Biochemist: Our target is a CARDB-domain protein from Natronoarchaeaceae, annotated as related to intracellular proteinase inhibitors. The binder is an antibody Fv, with residues numbered sequentially along each chain.
Target sequence: MSLEPALSATIDRDVTFRLTVTNAGSTPVELTFRDGRRADIVVYGATTDEECWRWSDGKLFTQAIERVTLAPGDQFEREYVWSDPPSGEYVAVAALTADEDVTARVAVTI
Starting heavy-chain and light-chain sequences: VH: EVQLLESGGGLVQPGGSLRLSCAASGFLSKAYAISWVRQAPGKGLEWVSAILDVFDSTYYADSVKGRFTISRDNSKNTLYLQMNSLRAEDTAVYYCARTGSVLNLGLALWGRGTLVTVSS VL: QSVLTQPPSVSAAPGQKVTISCSGSSSNIGRYDVSWYQQLPGTAPKLLIYDNNKRPSGIPDRFSGSKSGTSATLGITGLQTGDEADYYCGTSGNSSDYVVFGGGTKLTVL

Predicted starting complex, target first:
Amino acid sequence: MSLEPALSATIDRDVTFRLTVTNAGSTPVELTFRDGRRADIVVYGATTDEECWRWSDGKLFTQAIERVTLAPGDQFEREYVWSDPPSGEYVAVAALTADEDVTARVAVTI
Amino acid sequence: EVQLLESGGGLVQPGGSLRLSCAASGFLSKAYAISWVRQAPGKGLEWVSAILDVFDSTYYADSVKGRFTISRDNSKNTLYLQMNSLRAEDTAVYYCARTGSVLNLGLALWGRGTLVTVSS
Amino acid sequence: QSVLTQPPSVSAAPGQKVTISCSGSSSNIGRYDVSWYQQLPGTAPKLLIYDNNKRPSGIPDRFSGSKSGTSATLGITGLQTGDEADYYCGTSGNSSDYVVFGGGTKLTVL
């Protein structure tokens, strides 16, 4: 069993982050999500280490547990949009909100 | 400057339990990953467990899964390692260590270590 | 038994250069960044190199790192007797295999 996360960013006026989690193994993997976020993303200033933006801020989510099965080769995918961010150097960190501990990072220059 | 200080080590019999603490002096951002790394006498470094506090994500080496629990008390800037069902092979100096920054994922800050001895 | 393979020992004379290798696989070094740590006798480990080839503040430029494929190398030039220590490679990644250490290399300065 092997979960392979990746996080990328597309920069325009807004920044679109794309998280993918691939089951690179040969057997199905069951993901157990702890809440309705399923995944979240936080952006930090690269030189300050301070939180600049969190996608889940100001949003409401269920607390329901959900299980999703990934067959071999399948992906879990989410996109997040950071609207009109200030210029600067940043690091984004995304993770599943699941029992499976899966985290990805990307550096972004705006 | 943040400093890390481990405590709670000691002598314990096999099957026993022990809780280690890692106190941080000064501010400790949730941006960092914090690990427990152990070193048996005369042996190399072995990663044990880590926490990435921003998402409450925890990780464990296979050798300790189900027996050890990492946790953090943010109000006290303290990291814990609860060790249950201890075995002789768990005897080691236990270090806590933290990543350097959001860009430096190497373990840049280390405590001085605390000795755990599991012996009959 | 360590997933990352290092020679058990290396030696060289003061003033000379030494290299320490770290061999892994596509699942670790081939995918994740490498860090190097120095452990002087009786002390905690100290970070020498992160992100394959970057030095933290305070590490002299006679320490260098590189990575190629599934292998990494620590280089030390101008050897000093104070460099006698154990040296460890380790990976840092974006997932649950966060840190894996090599078995360590004892450097002797003769």
What does the site look like?

Structural biologist: It is mostly strands. Target V42, V91, V93, A94 and A95 offer a nonpolar surface, with Y44 nearby. Around it sit acidic residues, E4, D40, D49 and D101, and the basic R105. At the start, heavy-chain F55 covers much of the nonpolar surface, and light-chain R31 pairs with E4. Every structure and every effect on binding here is a computed estimate, untested by experiment.

Biochemist: First variant: heavy-chain F55D + light-chain N94D. F55 packs against target D40, I41, V42, V93, A94 and A95, while N94 lightly touches P5, T103 and R105. True or false: this pair would cost the binder some of its binding?

Structural biologist: True, with a large predicted loss, so the starting design stays the reference. The model finds no reliable placement for either new residue. A likely reason is that a small, charged aspartate suits the nonpolar surface poorly, though N94D could contribute.

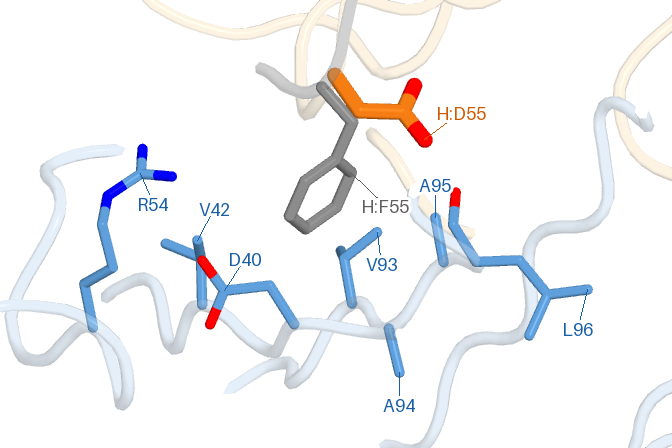
Heavy-chain F55D laid onto the earlier design's pose near target D40, V42, V93, A94 and A95, with the old side chain gray, the new one orange and the target's residues blue. In every panel, a dashed line is a polar contact in that particular model; the text goes by what most predictions agree on, which may be fewer bonds.

Biochemist: Next, heavy-chain S57D + L105I. S57 sits at the edge of target D101, and L105 packs on R105. What happens to binding?

Structural biologist: It likely goes down, and by a lot; neither mutation is kept. The predicted complex loses its defined arrangement. S57D brings a negative charge towards the negative D101, which may be part of the trouble, but L105I came along with it.

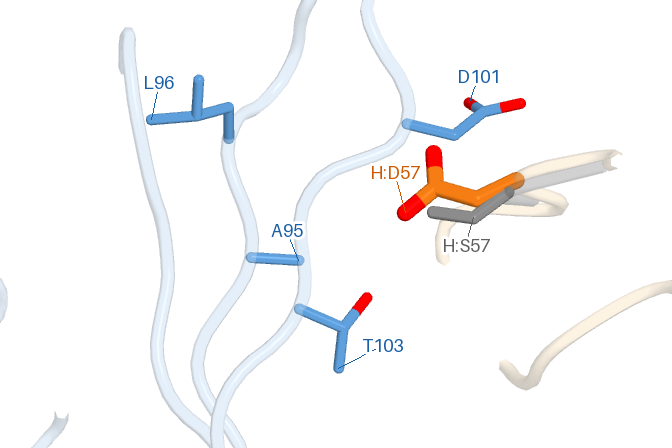
Heavy-chain S57D laid onto the earlier design's pose, with target A95, D101 and T103 among the residues drawn.

Biochemist: Now heavy-chain K30L + S101P. K30 only brushes target Y44, and S101 only brushes D49. Does the pair reduce binding?

Structural biologist: Yes, the model expects a severe reduction, and the best design so far is unchanged. No dependable pose comes back for the variant. The old contacts were so light that they don't explain the size of the drop.

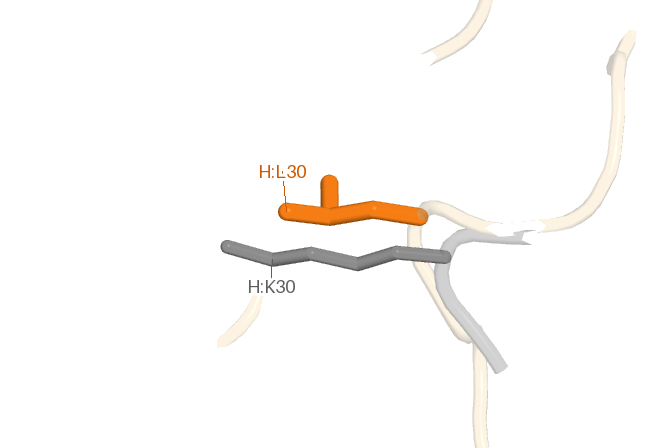
Heavy-chain K30L laid onto the earlier design's pose, where no target residue is close enough to be drawn.

Biochemist: Heavy-chain L103E + L105Q, then. L103 packs on target A46 and V91, and L105 on R105. Is binding tightened or loosened?

Structural biologist: Loosened, and heavily, by the model's estimate. Both leucines stay in the best design so far. The variant's interface can't be placed with confidence. Putting a charged glutamate against A46 and V91 probably hurts, but the two mutations can't be separated.

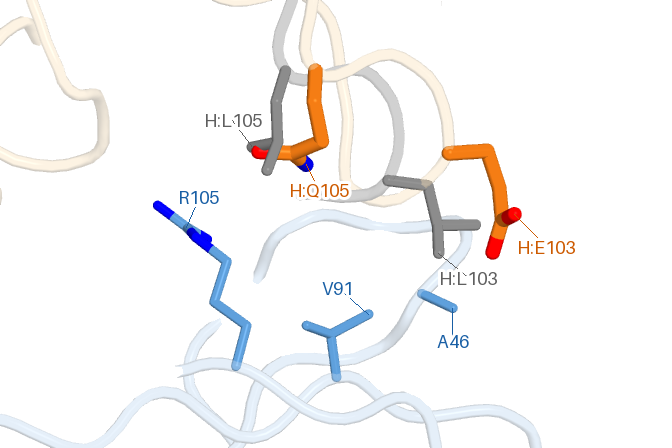
Heavy-chain L103E and L105Q laid onto the earlier design's pose near target A46, V91 and R105.

Biochemist: Say we engineered heavy-chain T99A + light-chain S96V into the binder. Neither old residue holds a steady contact with the target. Gain, loss, or no real change?

Structural biologist: A plain loss is predicted, so neither goes forward. The backbone of light-chain V96 now hydrogen-bonds to target D101, as does light-chain S95. Meanwhile heavy-chain V102 stops packing on Y44, and its backbone bond moves from D49 to R105. With gains and losses mixed like this, the contacts don't settle the cause.

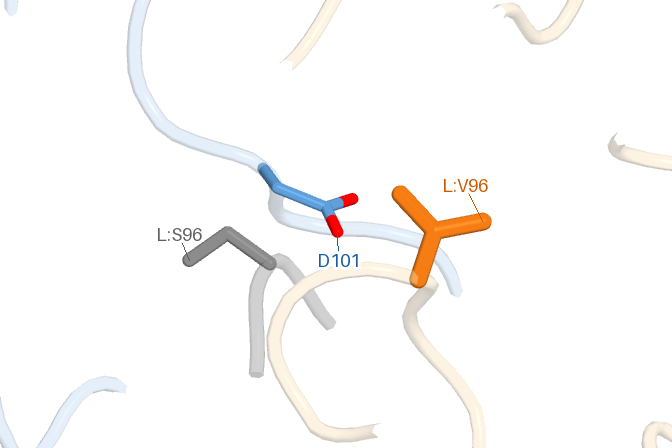
Light-chain S96V near target D101, with the old binder laid onto the new pose.

Biochemist: If we introduced heavy-chain F55K + S101N, should we expect the binder to improve? F55 is still on its nonpolar surface beside target D40, and S101 still grazes D49.

Structural biologist: No, expect a steep decline; the best design so far keeps both old residues. The modelled complex has no trustworthy pose. Even with D40 nearby, lysine's charge seems a poor replacement for an aromatic ring against V42, V93, A94 and A95. S101N may share the blame.

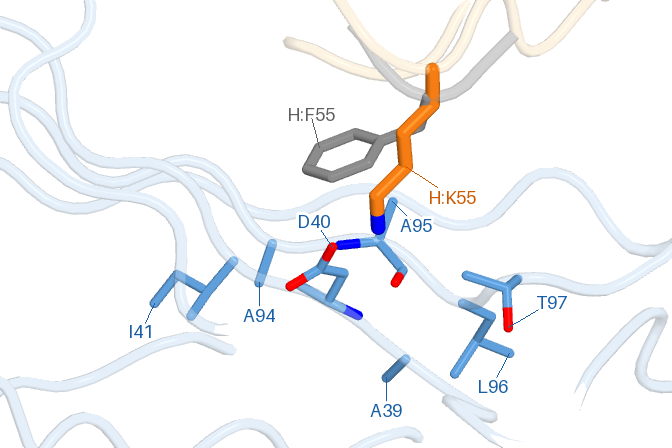
Heavy-chain F55K laid onto the earlier design's pose, with target D40, I41, A94 and A95 among the residues drawn.

Biochemist: True or false: heavy-chain V102I + light-chain Y32R would cost the binder some binding? V102 packs on target Y44, A46, D49 and V91, and its backbone hydrogen-bonds to D49. Y32 has no steady contact.

Structural biologist: False; a plain gain is predicted, and both mutations are carried forward. I102 still packs on Y44, D49 and V91, but drops A46, and its backbone now bonds to R105. R32 makes no steady contact here. The whole pose shifts, so the contacts don't single out a cause.

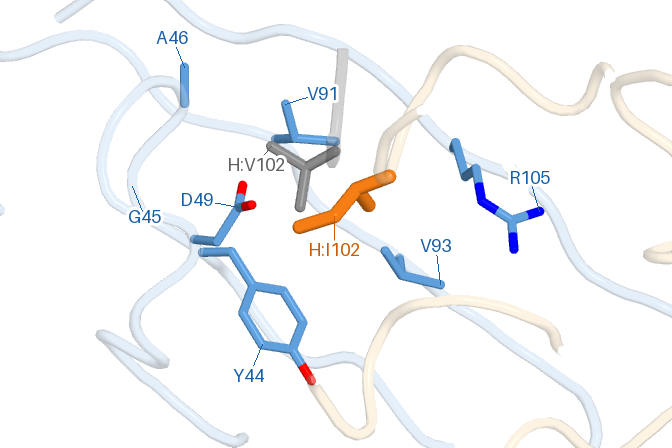
Heavy-chain V102I near target Y44, A46, D49, V91 and R105.

Biochemist: On that new best design, heavy-chain K30P + A33V. Neither old residue now has a steady contact with the target. What happens to binding?

Structural biologist: It likely goes up, by a wide margin, and both mutations join the best design so far. P30 lightly touches target Y44, V33 lightly touches R105, and the side chain of heavy-chain S29 hydrogen-bonds to the backbone of D49. Those additions look too modest to account for so large a change.

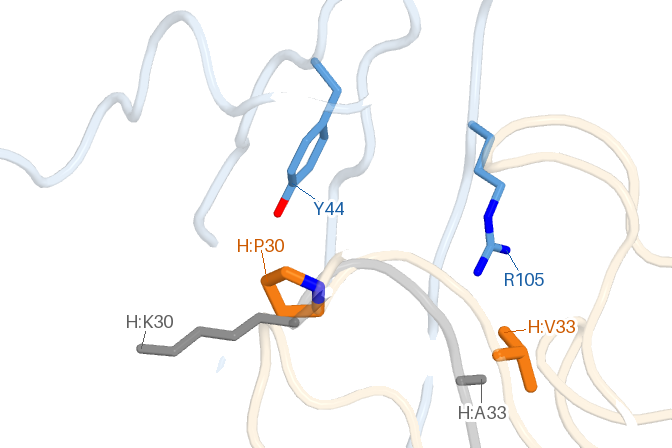
Heavy-chain K30P and A33V near target Y44 and R105.

Biochemist: Heavy-chain L52I + F55L. L52 lightly touches target T103 and R105; F55 packs on D40, V42, V93, A94 and A95. Does this reduce binding?

Structural biologist: Yes, a large reduction is predicted, and the best design so far stands. L55 reaches only V93 and A95, I52 only grazes R105, and heavy-chain L103 lets go of R105 and V106. Leucine is smaller than phenylalanine and probably covers too little of the surface, though L52I may matter too.

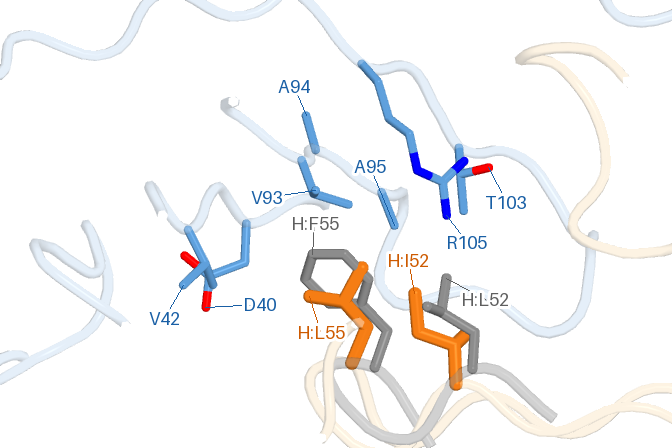
Heavy-chain L52I and F55L near target D40, V42, V93, A94, A95, T103 and R105.

Biochemist: Over to the light chain: R31I + D97K. R31 packs on target E4 and forms a salt bridge with it. D97 packs on and hydrogen-bonds to T103, and pairs with R105. Tightened or loosened?

Structural biologist: Loosened, by the look of the predictions, and plainly so; both old residues remain. I31 just grazes E4, while K97 swings its allegiance to D101, packing there and forming a salt bridge. Two opposite-charge pairs are traded for one, which may explain the loss.

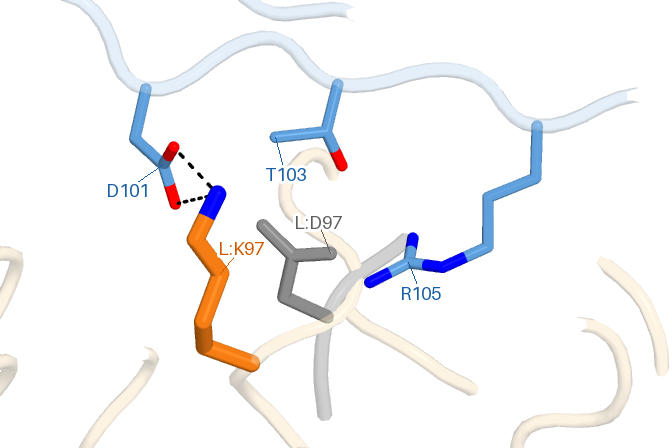
Light-chain D97K near target D101, T103 and R105.

Biochemist: Say we engineered heavy-chain F55W + light-chain N94S. F55 has the contacts we just went over, and N94 brushes target M1. Gain, loss, or no real change?

Structural biologist: Loss, a plain one in the model, so phenylalanine and asparagine stay. W55 keeps every one of F55's contacts and adds I41, while S94 has no steady contact. The contact picture doesn't explain the decline.

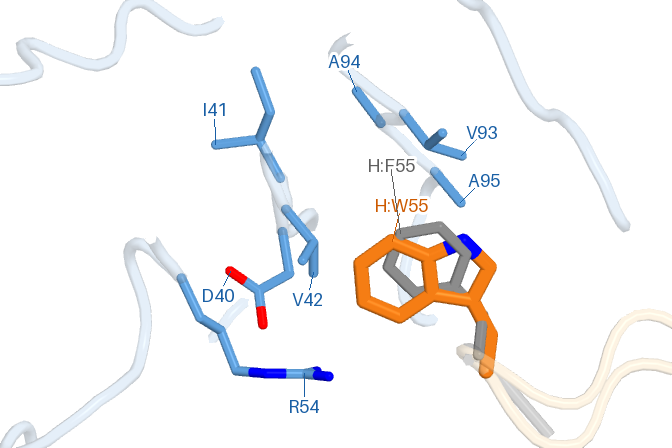
Heavy-chain F55W near target D40, I41, V42, V93, A94 and A95.

Biochemist: Heavy-chain L28I + I102V. L28 has no steady contact; I102 packs on target Y44, D49 and V91, with its backbone bonded to R105. Should we expect improvement?

Structural biologist: No, expect no meaningful change, and the best design so far keeps its own residues. V102 packs only on V91 but keeps the backbone bond to R105, and S29 loses its bond to D49. Valine and isoleucine are both compact and nonpolar, which may be why the model treats them alike.

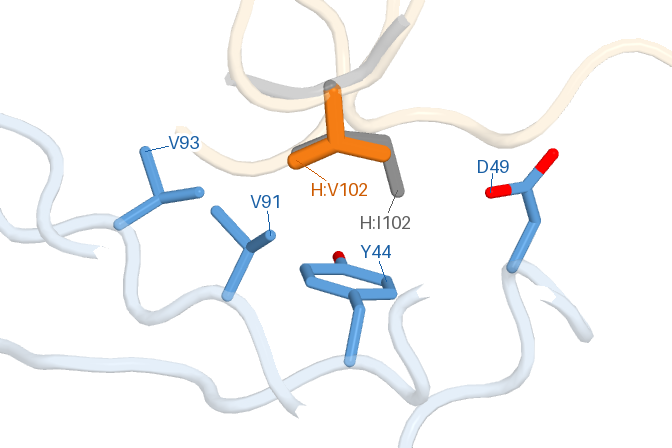
Heavy-chain I102V near target Y44, D49, V91 and V93.

Biochemist: True or false: heavy-chain L52Y + light-chain S96H would cost some binding? L52 lightly touches target T103 and R105, and the side chain of S96 hydrogen-bonds to the backbone of T103.

Structural biologist: True, and the predicted cost is large; neither is adopted. Y52 packs on V93 and R105 and hydrogen-bonds to R105, yet H96 loses its contact. Heavy-chain Y59 and light-chain N94 and S95 gain hydrogen bonds, but light-chain D97 lets go of T103 and heavy-chain L103 of V106. Perhaps the bulkier tyrosine disturbs its neighbors.

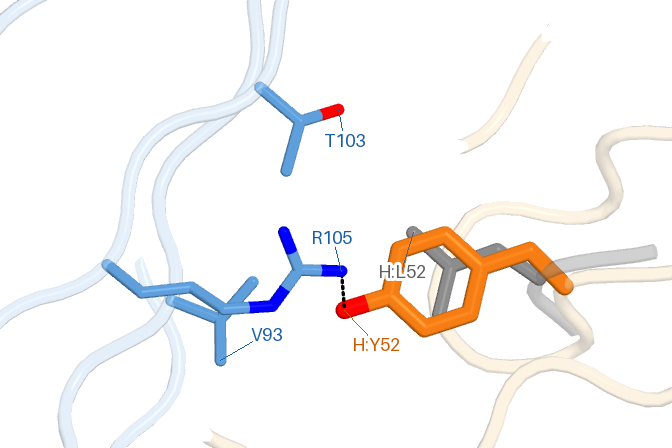
Heavy-chain L52Y near target V93, T103 and R105.

Biochemist: Heavy-chain V54N + light-chain S95T. V54 packs on target V42, and S95 skims D101. What happens to binding?

Structural biologist: It likely goes down sharply, and the best design so far holds its place. The model can't settle on how this variant sits. Polar asparagine is probably a weaker partner for V42 than valine, with S95T an unseparated second suspect.

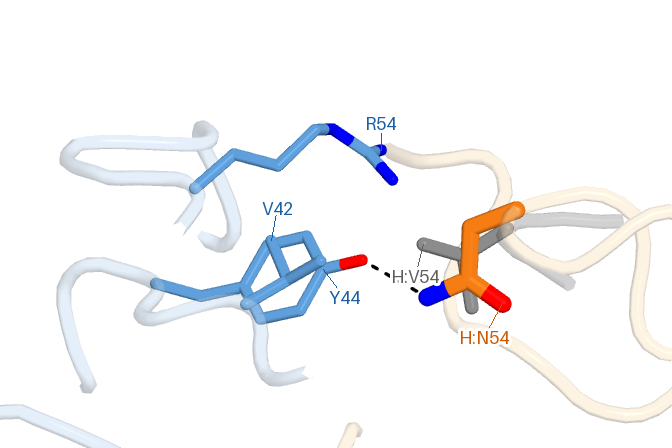
Heavy-chain V54N laid onto the earlier design's pose near target V42, Y44 and R54.

Biochemist: Back to the two light-chain charges, with R31F + D97Y. R31 pairs with target E4; D97 pairs with R105 and also holds T103. Does this reduce binding?

Structural biologist: Yes, a plain reduction is predicted, so R31 and D97 stay. F31 packs on E4 and P5, and Y97 still packs on T103. Both salt bridges are gone, though, a likely reason for the drop. Heavy-chain S29 and Y32 also lose contacts with D49.

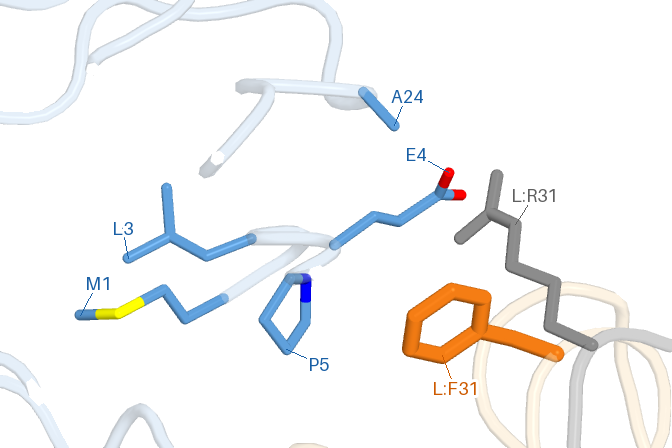
Light-chain R31F near target L3, E4, P5 and A24.

Biochemist: Heavy-chain I102R + light-chain R32Q. I102 packs on target Y44, D49 and V91, and R32 now forms a salt bridge with E4. Tightened or loosened?

Structural biologist: Loosened, and greatly, in the model; the best design so far is untouched. R102 keeps the old packing, adds a salt bridge with D49, and its side chain hydrogen-bonds to the backbone of G45 and A46. But Q32 has no steady contact, and light-chain D97 ends up near D101, negative beside negative. Those costs may outweigh the gains.

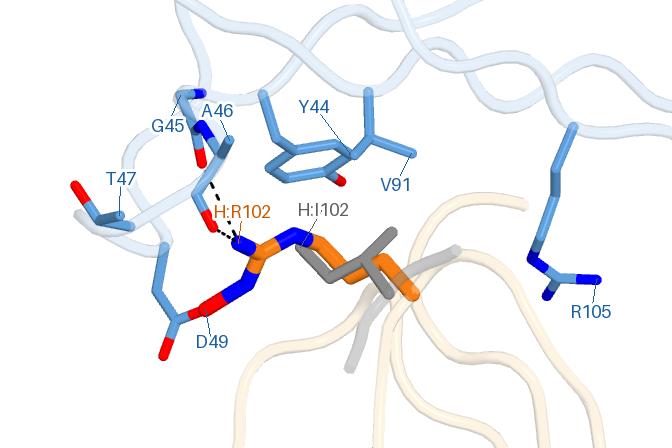
Heavy-chain I102R near target Y44, G45, A46, D49, V91 and R105.

Biochemist: Say we engineered heavy-chain V54W + light-chain S96G. V54 packs on target V42, and the side chain of S96 bonds to the backbone of T103. Gain, loss, or no real change?

Structural biologist: Loss, and a large one by prediction, so V54 and S96 remain. No believable pose emerges. Tryptophan may simply be too big for this spot, while glycine has no side chain to make S96's bond. Either could matter.

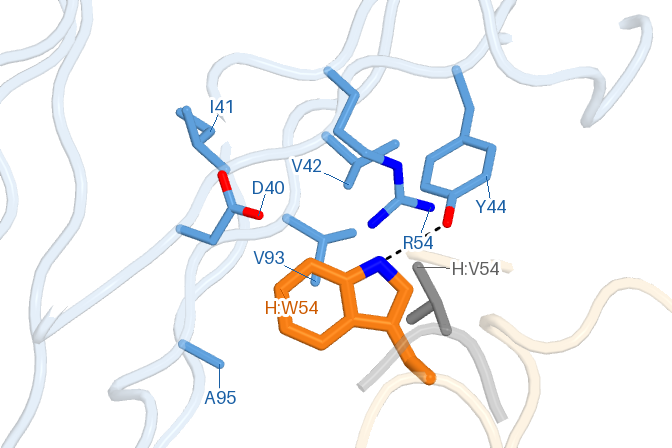
Heavy-chain V54W laid onto the earlier design's pose, with target D40, V42, Y44, R54 and V93 among the residues drawn.

Biochemist: Heavy-chain D53A + S57I. D53 has no steady contact, and S57 barely reaches target D101. Should we expect the binder to improve?

Structural biologist: Yes, a plain improvement is expected, and both mutations are carried forward. I57 packs on D101, A53 still touches nothing steadily, and S29 loses its bond to D49. The added packing from a larger side chain may help, but D53A can't be ruled out as a contributor.

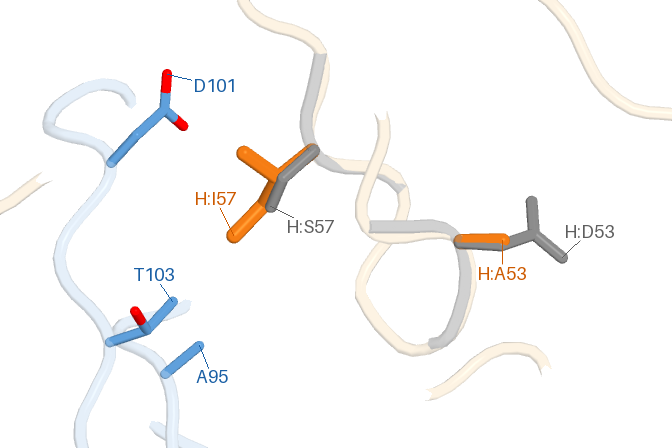
Heavy-chain D53A and S57I near target A95, D101 and T103.

Biochemist: So which design finishes on top?

Structural biologist: This last one. It carries heavy-chain K30P, A33V, D53A, S57I and V102I, plus light-chain Y32R, and is predicted to bind far better than the start.
Final heavy-chain and light-chain sequences: VH: EVQLLESGGGLVQPGGSLRLSCAASGFLSPAYVISWVRQAPGKGLEWVSAILAVFDITYYADSVKGRFTISRDNSKNTLYLQMNSLRAEDTAVYYCARTGSILNLGLALWGRGTLVTVSS VL: QSVLTQPPSVSAAPGQKVTISCSGSSSNIGRRDVSWYQQLPGTAPKLLIYDNNKRPSGIPDRFSGSKSGTSATLGITGLQTGDEADYYCGTSGNSSDYVVFGGGTKLTVL

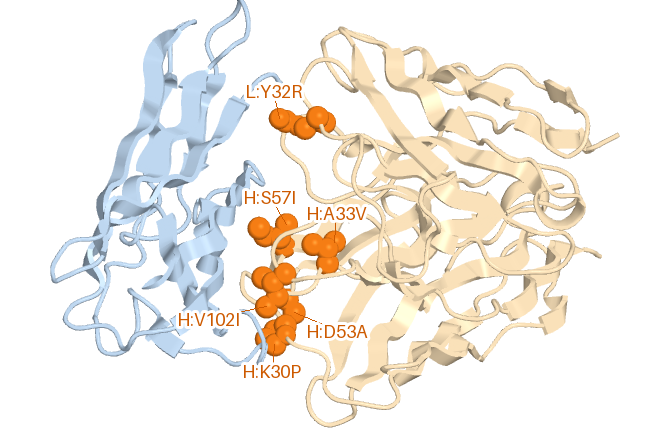
The whole final complex, with the target pale blue, the binder pale orange, and the side chains that differ from the start shown as orange spheres.

Biochemist: What does this target want from a binder?

Structural biologist: The predictions favor a nonpolar heavy-chain core. Position 55 wants phenylalanine over target V42, V93, A94 and A95: aspartate, lysine, leucine and tryptophan all appear in losing pairs. Position 54 favors valine against V42, neither polar nor very large. Position 102 accepts isoleucine or valine near V91, while arginine fared badly in its pair. Leucines at 52, 103 and 105 also look worth keeping.

Biochemist: And the charged rim?

Structural biologist: Match opposites. Light-chain R31 and R32 face target E4, and light-chain D97 faces R105; variants that gave up these pairings lost predicted binding. Near D101, heavy-chain position 57 seems to favor nonpolar isoleucine and to disfavor aspartate. Heavy-chain P30 and V33 came with the largest gain, but their contacts don't say why. Since every variant changed two residues at once, each of these lessons is a lead to test one mutation at a time.